# An antibody Fv against an ArnR1-like winged helix-turn-helix domain

The binder covers a surface where an arginine-rich loop runs beside helices bearing both hydrophobic and charged side chains. This surface belongs to an ArnR1-like winged helix-turn-helix domain-containing protein from Nitrosotenuis.

Target sequence: MKIENKRQKSRTAARRIDTEVVKRIITILHDDGNEKKTKISLKAHLSYDKCLSYLEWLELMGLIRKENDDQDSELINLTEKGNELYLKYSEDRNSITIEDS

Starting Fv: VH: QVQLVQSGAEVKKPGASVKVSCKASGYIGRHSYIHWVRQAPGQRLEWMGWIKPNSGETRYSQKFQDRVTITRDTSTTTAYMELSSLRSEDTAVYYCALKDFIDIFLAIGIWGQGTMVTVSS VL: DIVMTQSPDSLAVSLGERATINCKSSQSLLDSDGAPINLAWYQQKPGQPPNLLIYWLTILNSGVPDRFSGSGSGTDFTLTISSLQAEDVAVYYCHQSLKSPYTFGGGTKVEIK

Here is the predicted structure of the unmutated complex.
Amino acid sequence: MKIENKRQKSRTAARRIDTEVVKRIITILHDDGNEKKTKISLKAHLSYDKCLSYLEWLELMGLIRKENDDQDSELINLTEKGNELYLKYSEDRNSITIEDS
Amino acid sequence: QVQLVQSGAEVKKPGASVKVSCKASGYIGRHSYIHWVRQAPGQRLEWMGWIKPNSGETRYSQKFQDRVTITRDTSTTTAYMELSSLRSEDTAVYYCALKDFIDIFLAIGIWGQGTMVTVSS
Amino acid sequence: DIVMTQSPDSLAVSLGERATINCKSSQSLLDSDGAPINLAWYQQKPGQPPNLLIYWLTILNSGVPDRFSGSGSGTDFTLTISSLQAEDVAVYYCHQSLKSPYTFGGGTKVEIK
């Protein structure tokens, strides 16, 4: 029987965004292809909860999507919009590097 | 951190033109926008147009399209907004503001200090 | 043009109490992928330029206290100040960036009761 007194337990998407964290996640997904959430957390040097918070926000923004592999494991991949964001970050990063040389 | 520094206050007569400058100090991204927004005393903010400093591409509000010209000088990292055929209702503070694409998570996050333009007969 | 309608025009709230500011757009602000990236909130104090509080509907700008929050749907948006402080006395504007001309709401003046 369902209890009428619902407790709100859901984790919300991030309310603050460190753009360097976003760049790291986007770069990981572009360079490595689709990845599991735990691998993204490790490669981005984030706690798992912080990683999930960012991934929820990135999905809301249409920058990533969730896909299942052949073993029904959830993988994270860039959308076309996410790849466009990566390319724009890469262009600006390369321009800054060239100016320093 | 990028800062936007605008030219000083101006007093103009009806029918004249005004050109307000906006100098960026620091690096702005290749895909950034400089917006121009005005605010008449006691009124809401009103968008006038933008320029992409890298390409020189512009977009104007239809309200101002016949009277506003937005330009930039890449050598000095300065954008300009010129408003012609001034009327008393053009009395306002004129802001430039940066939407930096390197940080797409900011709407218009960095604002110049504003330039008061007073149009009086 | 997308019309941005704020309510109330002014609001008096006791220190430490919740302030709620509403904004409604005349059309959906979701982008083509359904992302809520086109709504921002600004705070403006007298003699100052606007100060970005919230962008992309819900994301707090750097340095903005946690007592500020943004929420909403495609057309109905809310700025909440959970515990009003004296320094929060200002005019607040919503702003859409979906479609040119990029319009602002009429503003909500927040005062201490």

Every structure and outcome here comes from prediction, and none from experiment. Residues are numbered sequentially along each chain, not by an antibody scheme. Binder residues are marked VH or VL, and each design is compared with the parent sequence, the best so far.

At the start, CDR-H3 rests on target T19, V22, W57 and K88, and CDR-H1 reaches target E91 and D92. CDR-L1 meets target M61 and K81. CDR-L2 packs on target W57 and M61 and, with the neighboring framework, follows the loop at target R15 and R16.

## CDR-H3 and the target helices

The first design combines VH I102Y, I104L and F105Y with VL Y55K, and is strongly disfavored by the calculation. VH F105 packs on target T19, V22 and W57 in the parent sequence, while the other three positions only graze the target. A tyrosine hydroxyl may suit that largely nonpolar site poorly, but the variant has no reliable pose in which to check.

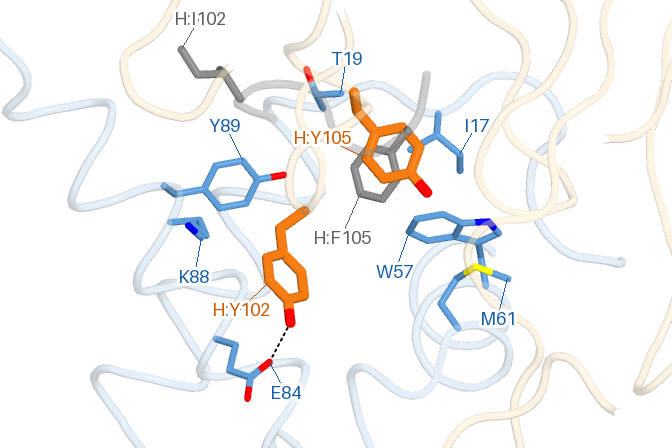
VH F105Y and I102Y near target T19, W57 and Y89, with old side chains gray, new ones orange and target residues blue. These views use one predicted model apiece and draw its polar contacts as dashes; the discussion ignores those that don't recur across predictions.

With VH R30K, F101I and D103L plus VL G34R, predicted affinity decreases. VH K30 keeps the backbone hydrogen bond to target D92, and VH I101 still packs on target K88, but VH L103 loses target T19. The binder shifts, and CDR-L1 gives up its salt bridge to target K81 and some packing on target M61, which may account for the decline.

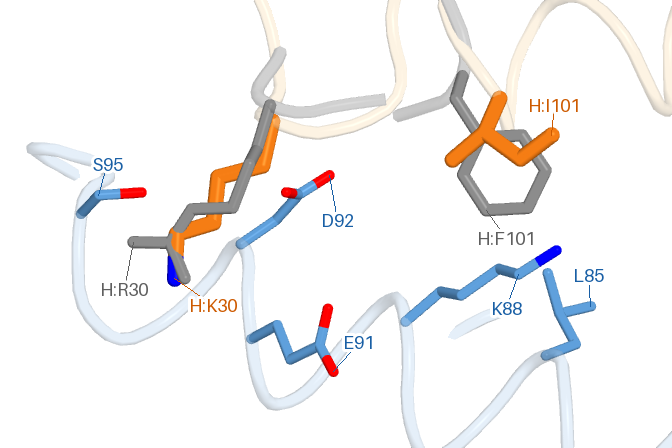
VH R30K and F101I beside target K88, E91 and D92.

Pairing VH D103H with VL L60Q is expected to reduce affinity. The glutamine in CDR-L2 preserves backbone pairing with target R15 and adds a hydrogen bond to target R16. The histidine, like leucine before it, loses target T19, so a larger side chain may fit poorly at VH 103.

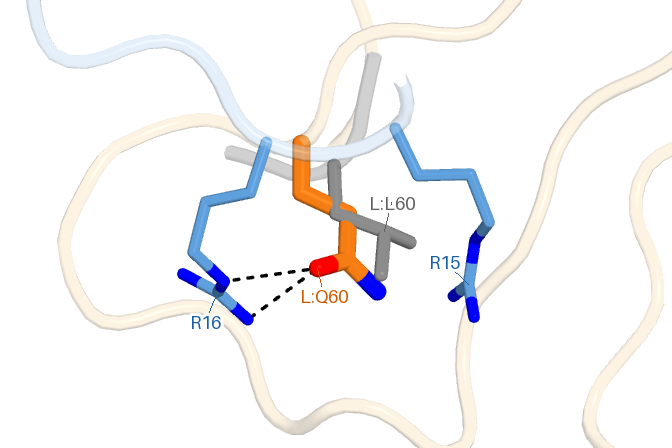
VL L60Q with target R15 and R16.

The calculation disfavors VH I104P and F105I with VL L60N. The proline picks up target T19 and V22, and the asparagine keeps its predecessor's contacts. VH I105, however, only brushes target T19 and leaves V22 and W57, suggesting that a short, branched side chain cannot stand in for the ring.

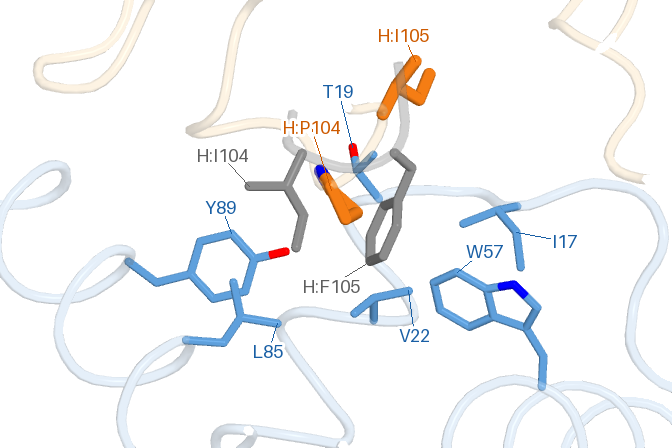
VH F105I and I104P among target T19, V22 and W57.

## The light chain along the arginine-rich loop

Predicted affinity decreases for VL P36A with L60N. In CDR-L1, the alanine still packs on target M61 and adds a backbone hydrogen bond to target L60. VL N60 stays against target R16 but this time loses its backbone pairing with R15. That loss, or the removal of proline's rigidity, could be responsible.

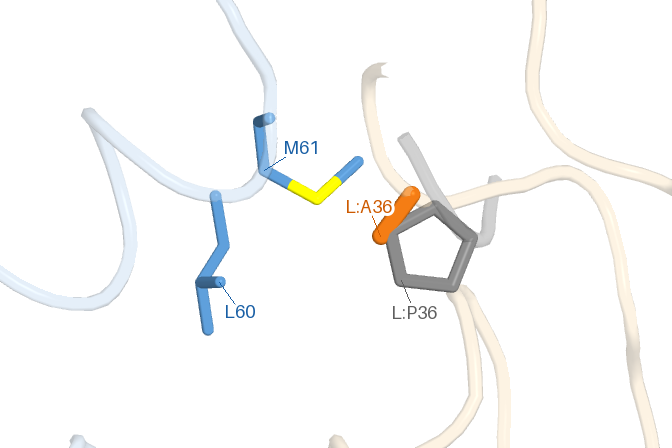
VL P36A next to target L60 and M61.

VH G29N with VL L60Y and N61I is disfavored by the calculation. VH N29 hydrogen-bonds to target D92. VL Y60 spreads over target A14, R15 and R16 without the backbone pairing, and VL I61 loses a marginal contact with R16. As the binder moves, VL T58 gains hydrogen bonds to target R15 and W57, but VH R30 and H31 lose theirs to target D92 and E91. The exchange appears to be a poor one.

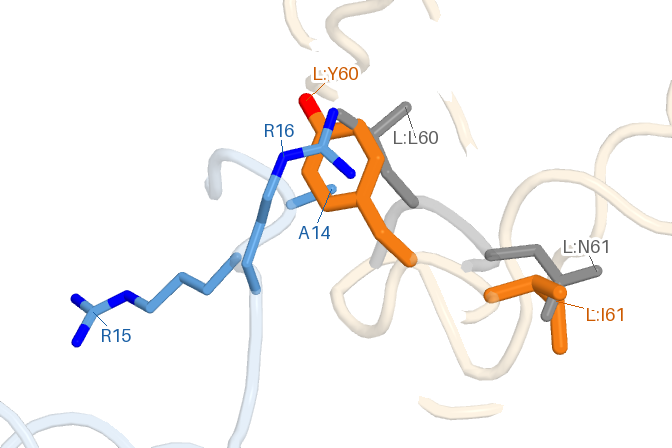
VL L60Y and N61I along target A14, R15 and R16.

Together, VH Y27H and I102E and VL I59V and L60A are expected to reduce affinity. In a shifted pose, VH H27 reaches target T97, VH E102 forms a salt bridge with target K23, and VL A60 keeps the leucine's contacts. VL V59 holds target I17 and W57 but no longer packs on R15 and R16, a loss the new contacts may not repay.

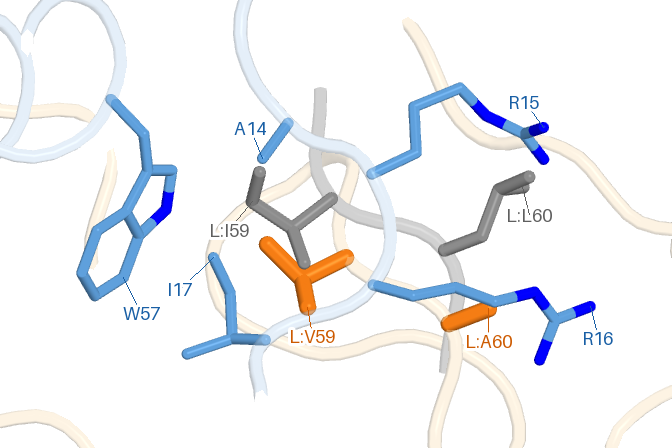
VL I59V and L60A with target R15, R16, I17 and W57.

VH R30T with VL I37V leaves predicted affinity about unchanged. Threonine retains the backbone hydrogen bond to target D92, so the arginine side chain seems dispensable. The valine drops faint contacts with target M61 and K81. Nearby, the VL D31 salt bridge and VL A35 packing disappear, while VH I102 gains target T19. The parent sequence stays.

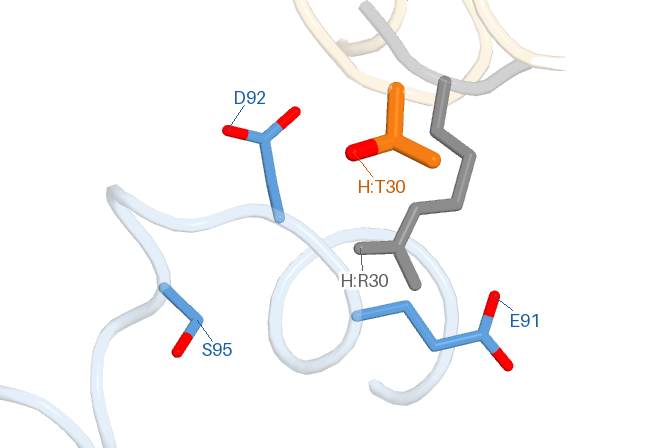
VH R30T near target E91, D92 and S95.

Predicted affinity decreases sharply with VH I104L and VL I59K. No dependable pose emerges. Lysine would put a positive charge where isoleucine packs on target I17, W57 and the arginines R15 and R16, a plausible mismatch. VH I104L also appeared in the first design, however, and may contribute to both results.

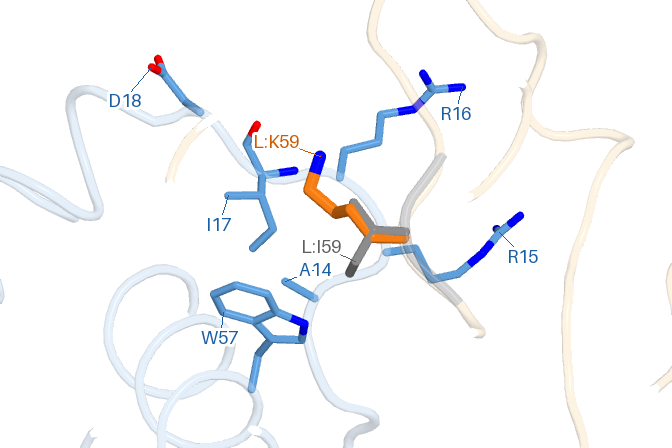
VL I59K laid onto the parent sequence's pose, near target R15, R16, I17 and W57.

## CDR-L1 and the surface around target M61

VH K99E, D103G and A107V with VL I37W are favored by the calculation, and this design becomes the parent sequence. Where isoleucine hardly reached the target, VL W37 hydrogen-bonds to the backbone of target M61 and packs on L63 and K81. VH 99 and 107 make no lasting contact before or after, and VH G103 only skims target T19 and Y89.

The binder resettles, bringing VH I104 onto target V22 and VL T58 onto target T12 and W57. Glycine may give CDR-H3 room to move, although no replacement here is tested alone.

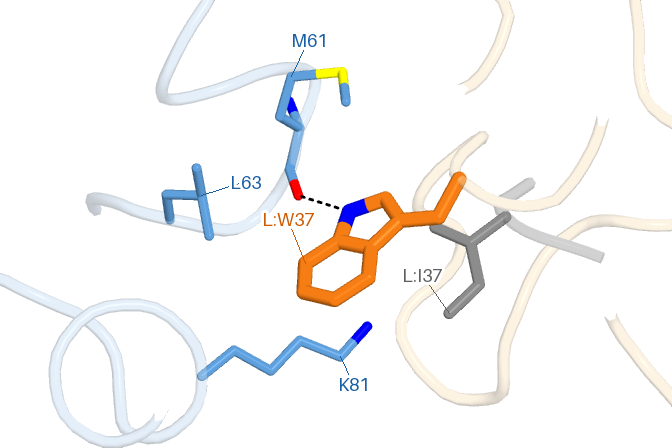
VL I37W beside target M61, L63 and K81.

VL S32K with W37T is expected to enhance affinity, and both are carried forward. Neither new side chain holds the target, so the tryptophan's contacts vanish. VH F105 now packs on target L63 instead of T19, VL P36 gains a backbone hydrogen bond to target K81, and VH I104 leaves target L85. A smaller residue at VL 37 may let its neighbors move in, and the tryptophan appears unnecessary.

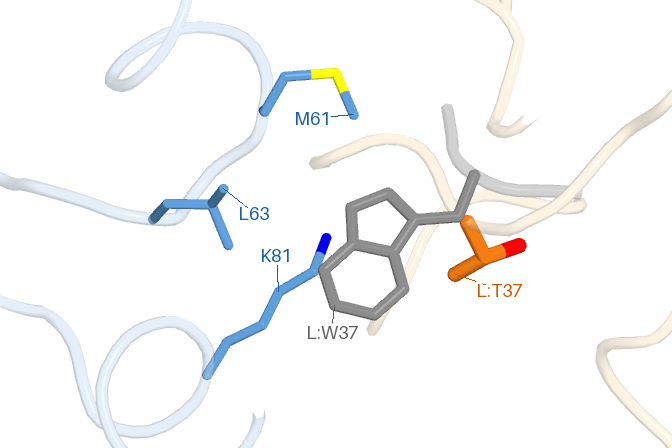
VL W37T with target M61, L63 and K81.

## Aromatic packing and polar contacts across the site

The calculation strongly disfavors VH Y27L and F101L with VL D31E and L57M. VH F101 spans target K88, Y89 and D92, whereas leucine keeps only D92. VL E31 loses the salt bridge to target K81 despite having the same charge, and VL M57 loses light contact with target T12 and A14. The binder shifts, with VH L27 meeting target I96 and the light chain releasing target R11 and T12. Ring size and salt-bridge geometry may both matter.

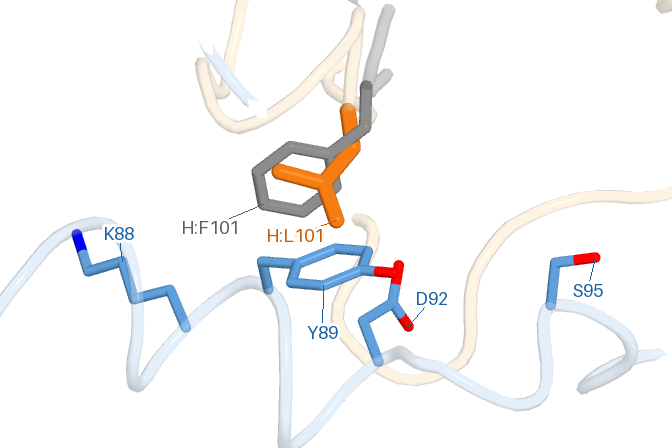
VH F101L against target K88, Y89 and D92.

A large decrease in predicted affinity follows VH Y33T and G103E with VL A35S and T58V. VH 33 remains out of contact, VH E103 gains a salt bridge to target K23, and VL S35 hydrogen-bonds to target K81. Valine resembles threonine but lacks its hydroxyl. VL V58 still packs on target W57, yet loses the hydrogen bonds to W57 and R15 and the packing on T12 and M61. VL L60 and G70 also lose their backbone pairing, suggesting that the hold on the loop outweighs the new polar contacts.

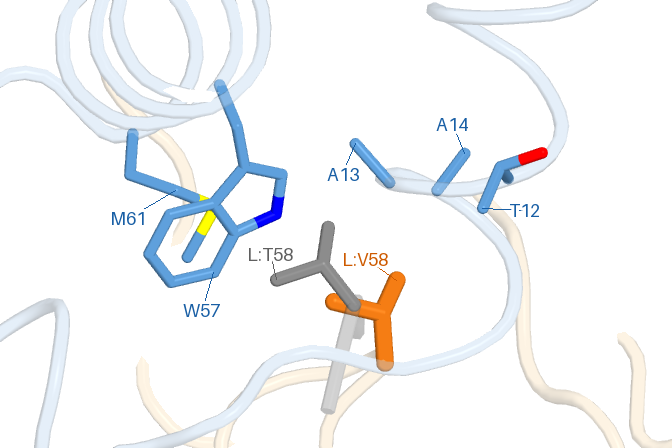
VL T58V near target T12, A14, W57 and M61.

With VH D100I and VL L98Y and S100L, predicted affinity increases, giving a new parent sequence. None of the new side chains makes lasting contact with the target. VH D100 lay close to target D92, so removing its negative charge plausibly relieves repulsion, though the CDR-L3 replacements could help indirectly. VH I104 regains target L85 and VL A35 packs on target M61, while VL I59 loses target I17.

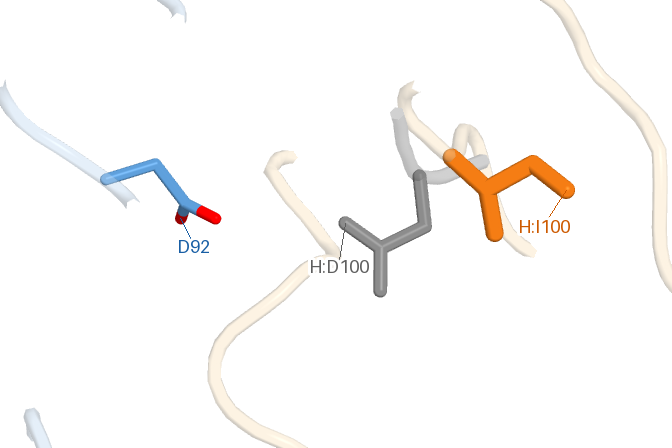
VH D100I and target D92.

## The pocket at target W57

VH I102L with VL I59L is expected to reduce affinity. VH 102 grazes target T19 either way, and VL L59 adds target I17 to its packing on W57. However, VL T58 loses backbone pairing with target R15, VL I54 leaves target A14, and VL A35 leaves target M61. Even a change in branching may unsettle the neighboring residues.

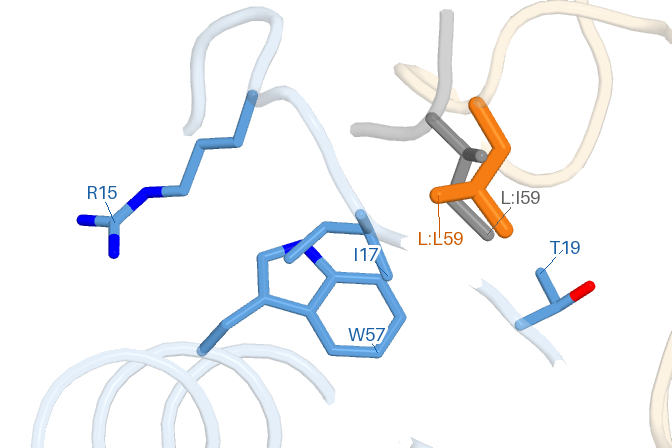
VL I59L among target R15, I17 and W57.

VH F105M with VL P36L and N61G is strongly disfavored by the calculation. Methionine keeps target W57 and L85 and gains T19, but loses V22 and L63. VL L36 adds contacts with target L60, while VL G61 loses the backbone hydrogen bond to target R16. The binder moves and the VL D31 salt bridge breaks. Each replacement adds flexibility, which may loosen the fit.

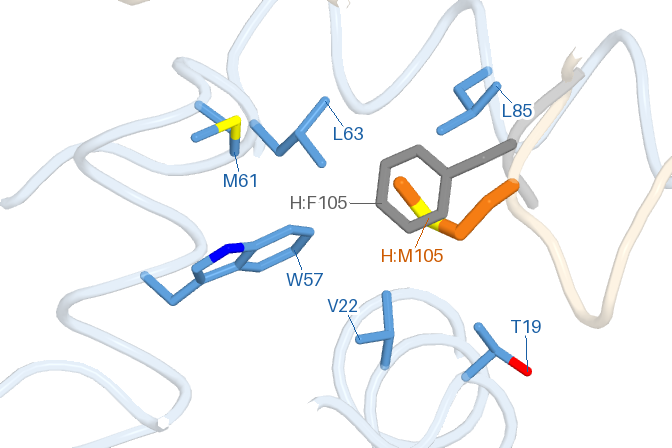
VH F105M surrounded by target T19, V22, W57, L63 and L85.

For VL S28K with I59F, predicted affinity decreases steeply. VL S28 has no lasting target contact, whereas VL I59 packs on target W57. The ring may be too bulky there, but the variant's pose is too uncertain to confirm this.

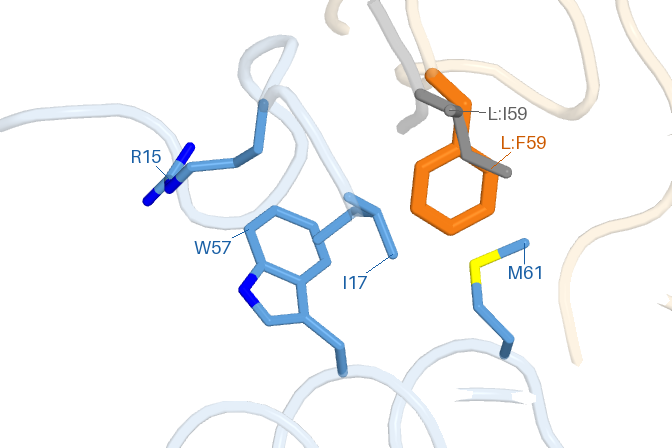
VL I59F near target R15, I17, W57 and M61.

## What the target wants from a binder

The best design carries VH K99E, D100I, D103G and A107V with VL S32K, I37T, L98Y and S100L. The calculation favors it strongly over the start and models its interface with confidence.

Best Fv: VH: QVQLVQSGAEVKKPGASVKVSCKASGYIGRHSYIHWVRQAPGQRLEWMGWIKPNSGETRYSQKFQDRVTITRDTSTTTAYMELSSLRSEDTAVYYCALEIFIGIFLVIGIWGQGTMVTVSS VL: DIVMTQSPDSLAVSLGERATINCKSSQSLLDKDGAPTNLAWYQQKPGQPPNLLIYWLTILNSGVPDRFSGSGSGTDFTLTISSLQAEDVAVYYCHQSYKLPYTFGGGTKVEIK

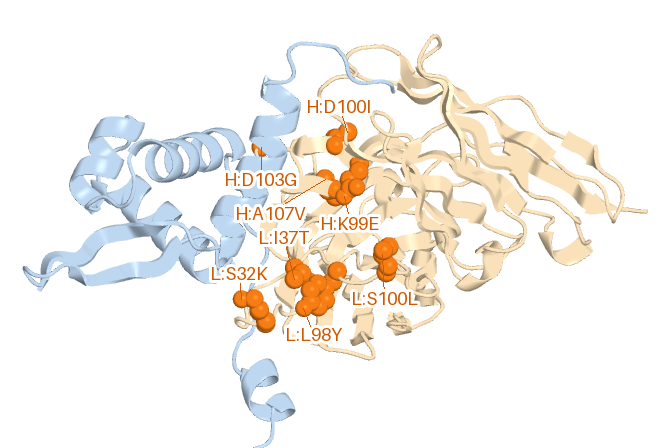
The whole complex, with the target pale blue, the binder pale orange and side chains that differ from the start as orange spheres.

On the helices, the predictions favor hydrophobic CDR-H3 side chains: VH F101 over target K88, Y89 and D92, VH I104 against target K23, I26, L85 and Y89, and VH F105 among target V22, W57, L63 and L85. VL A35, P36 and W56 cover target M61, and the short acidic VL D31 pairs with target K81.

Along the loop, they favor a backbone-rich hold on target R11 through R16. VL T58 supplies a hydroxyl for target W57 and, with VL L60, pairs with the R15 backbone, while VL I59 packs on W57. The framework contributes too: VL D66 forms a salt bridge with target R16, VL G70 and G72 pair with target A14 and T12, and VL S71 and T78 hydrogen-bond to target R11.

The favored design has glycine at VH 103, a small residue at VL 37 and no negative charge at VH 100. The predictions argue against replacing either CDR-H3 phenylalanine, altering VL 58 to 60, or accepting a new salt bridge at the expense of the hold on the loop. Because the replacements all came in groups, these preferences remain inferences about individual positions.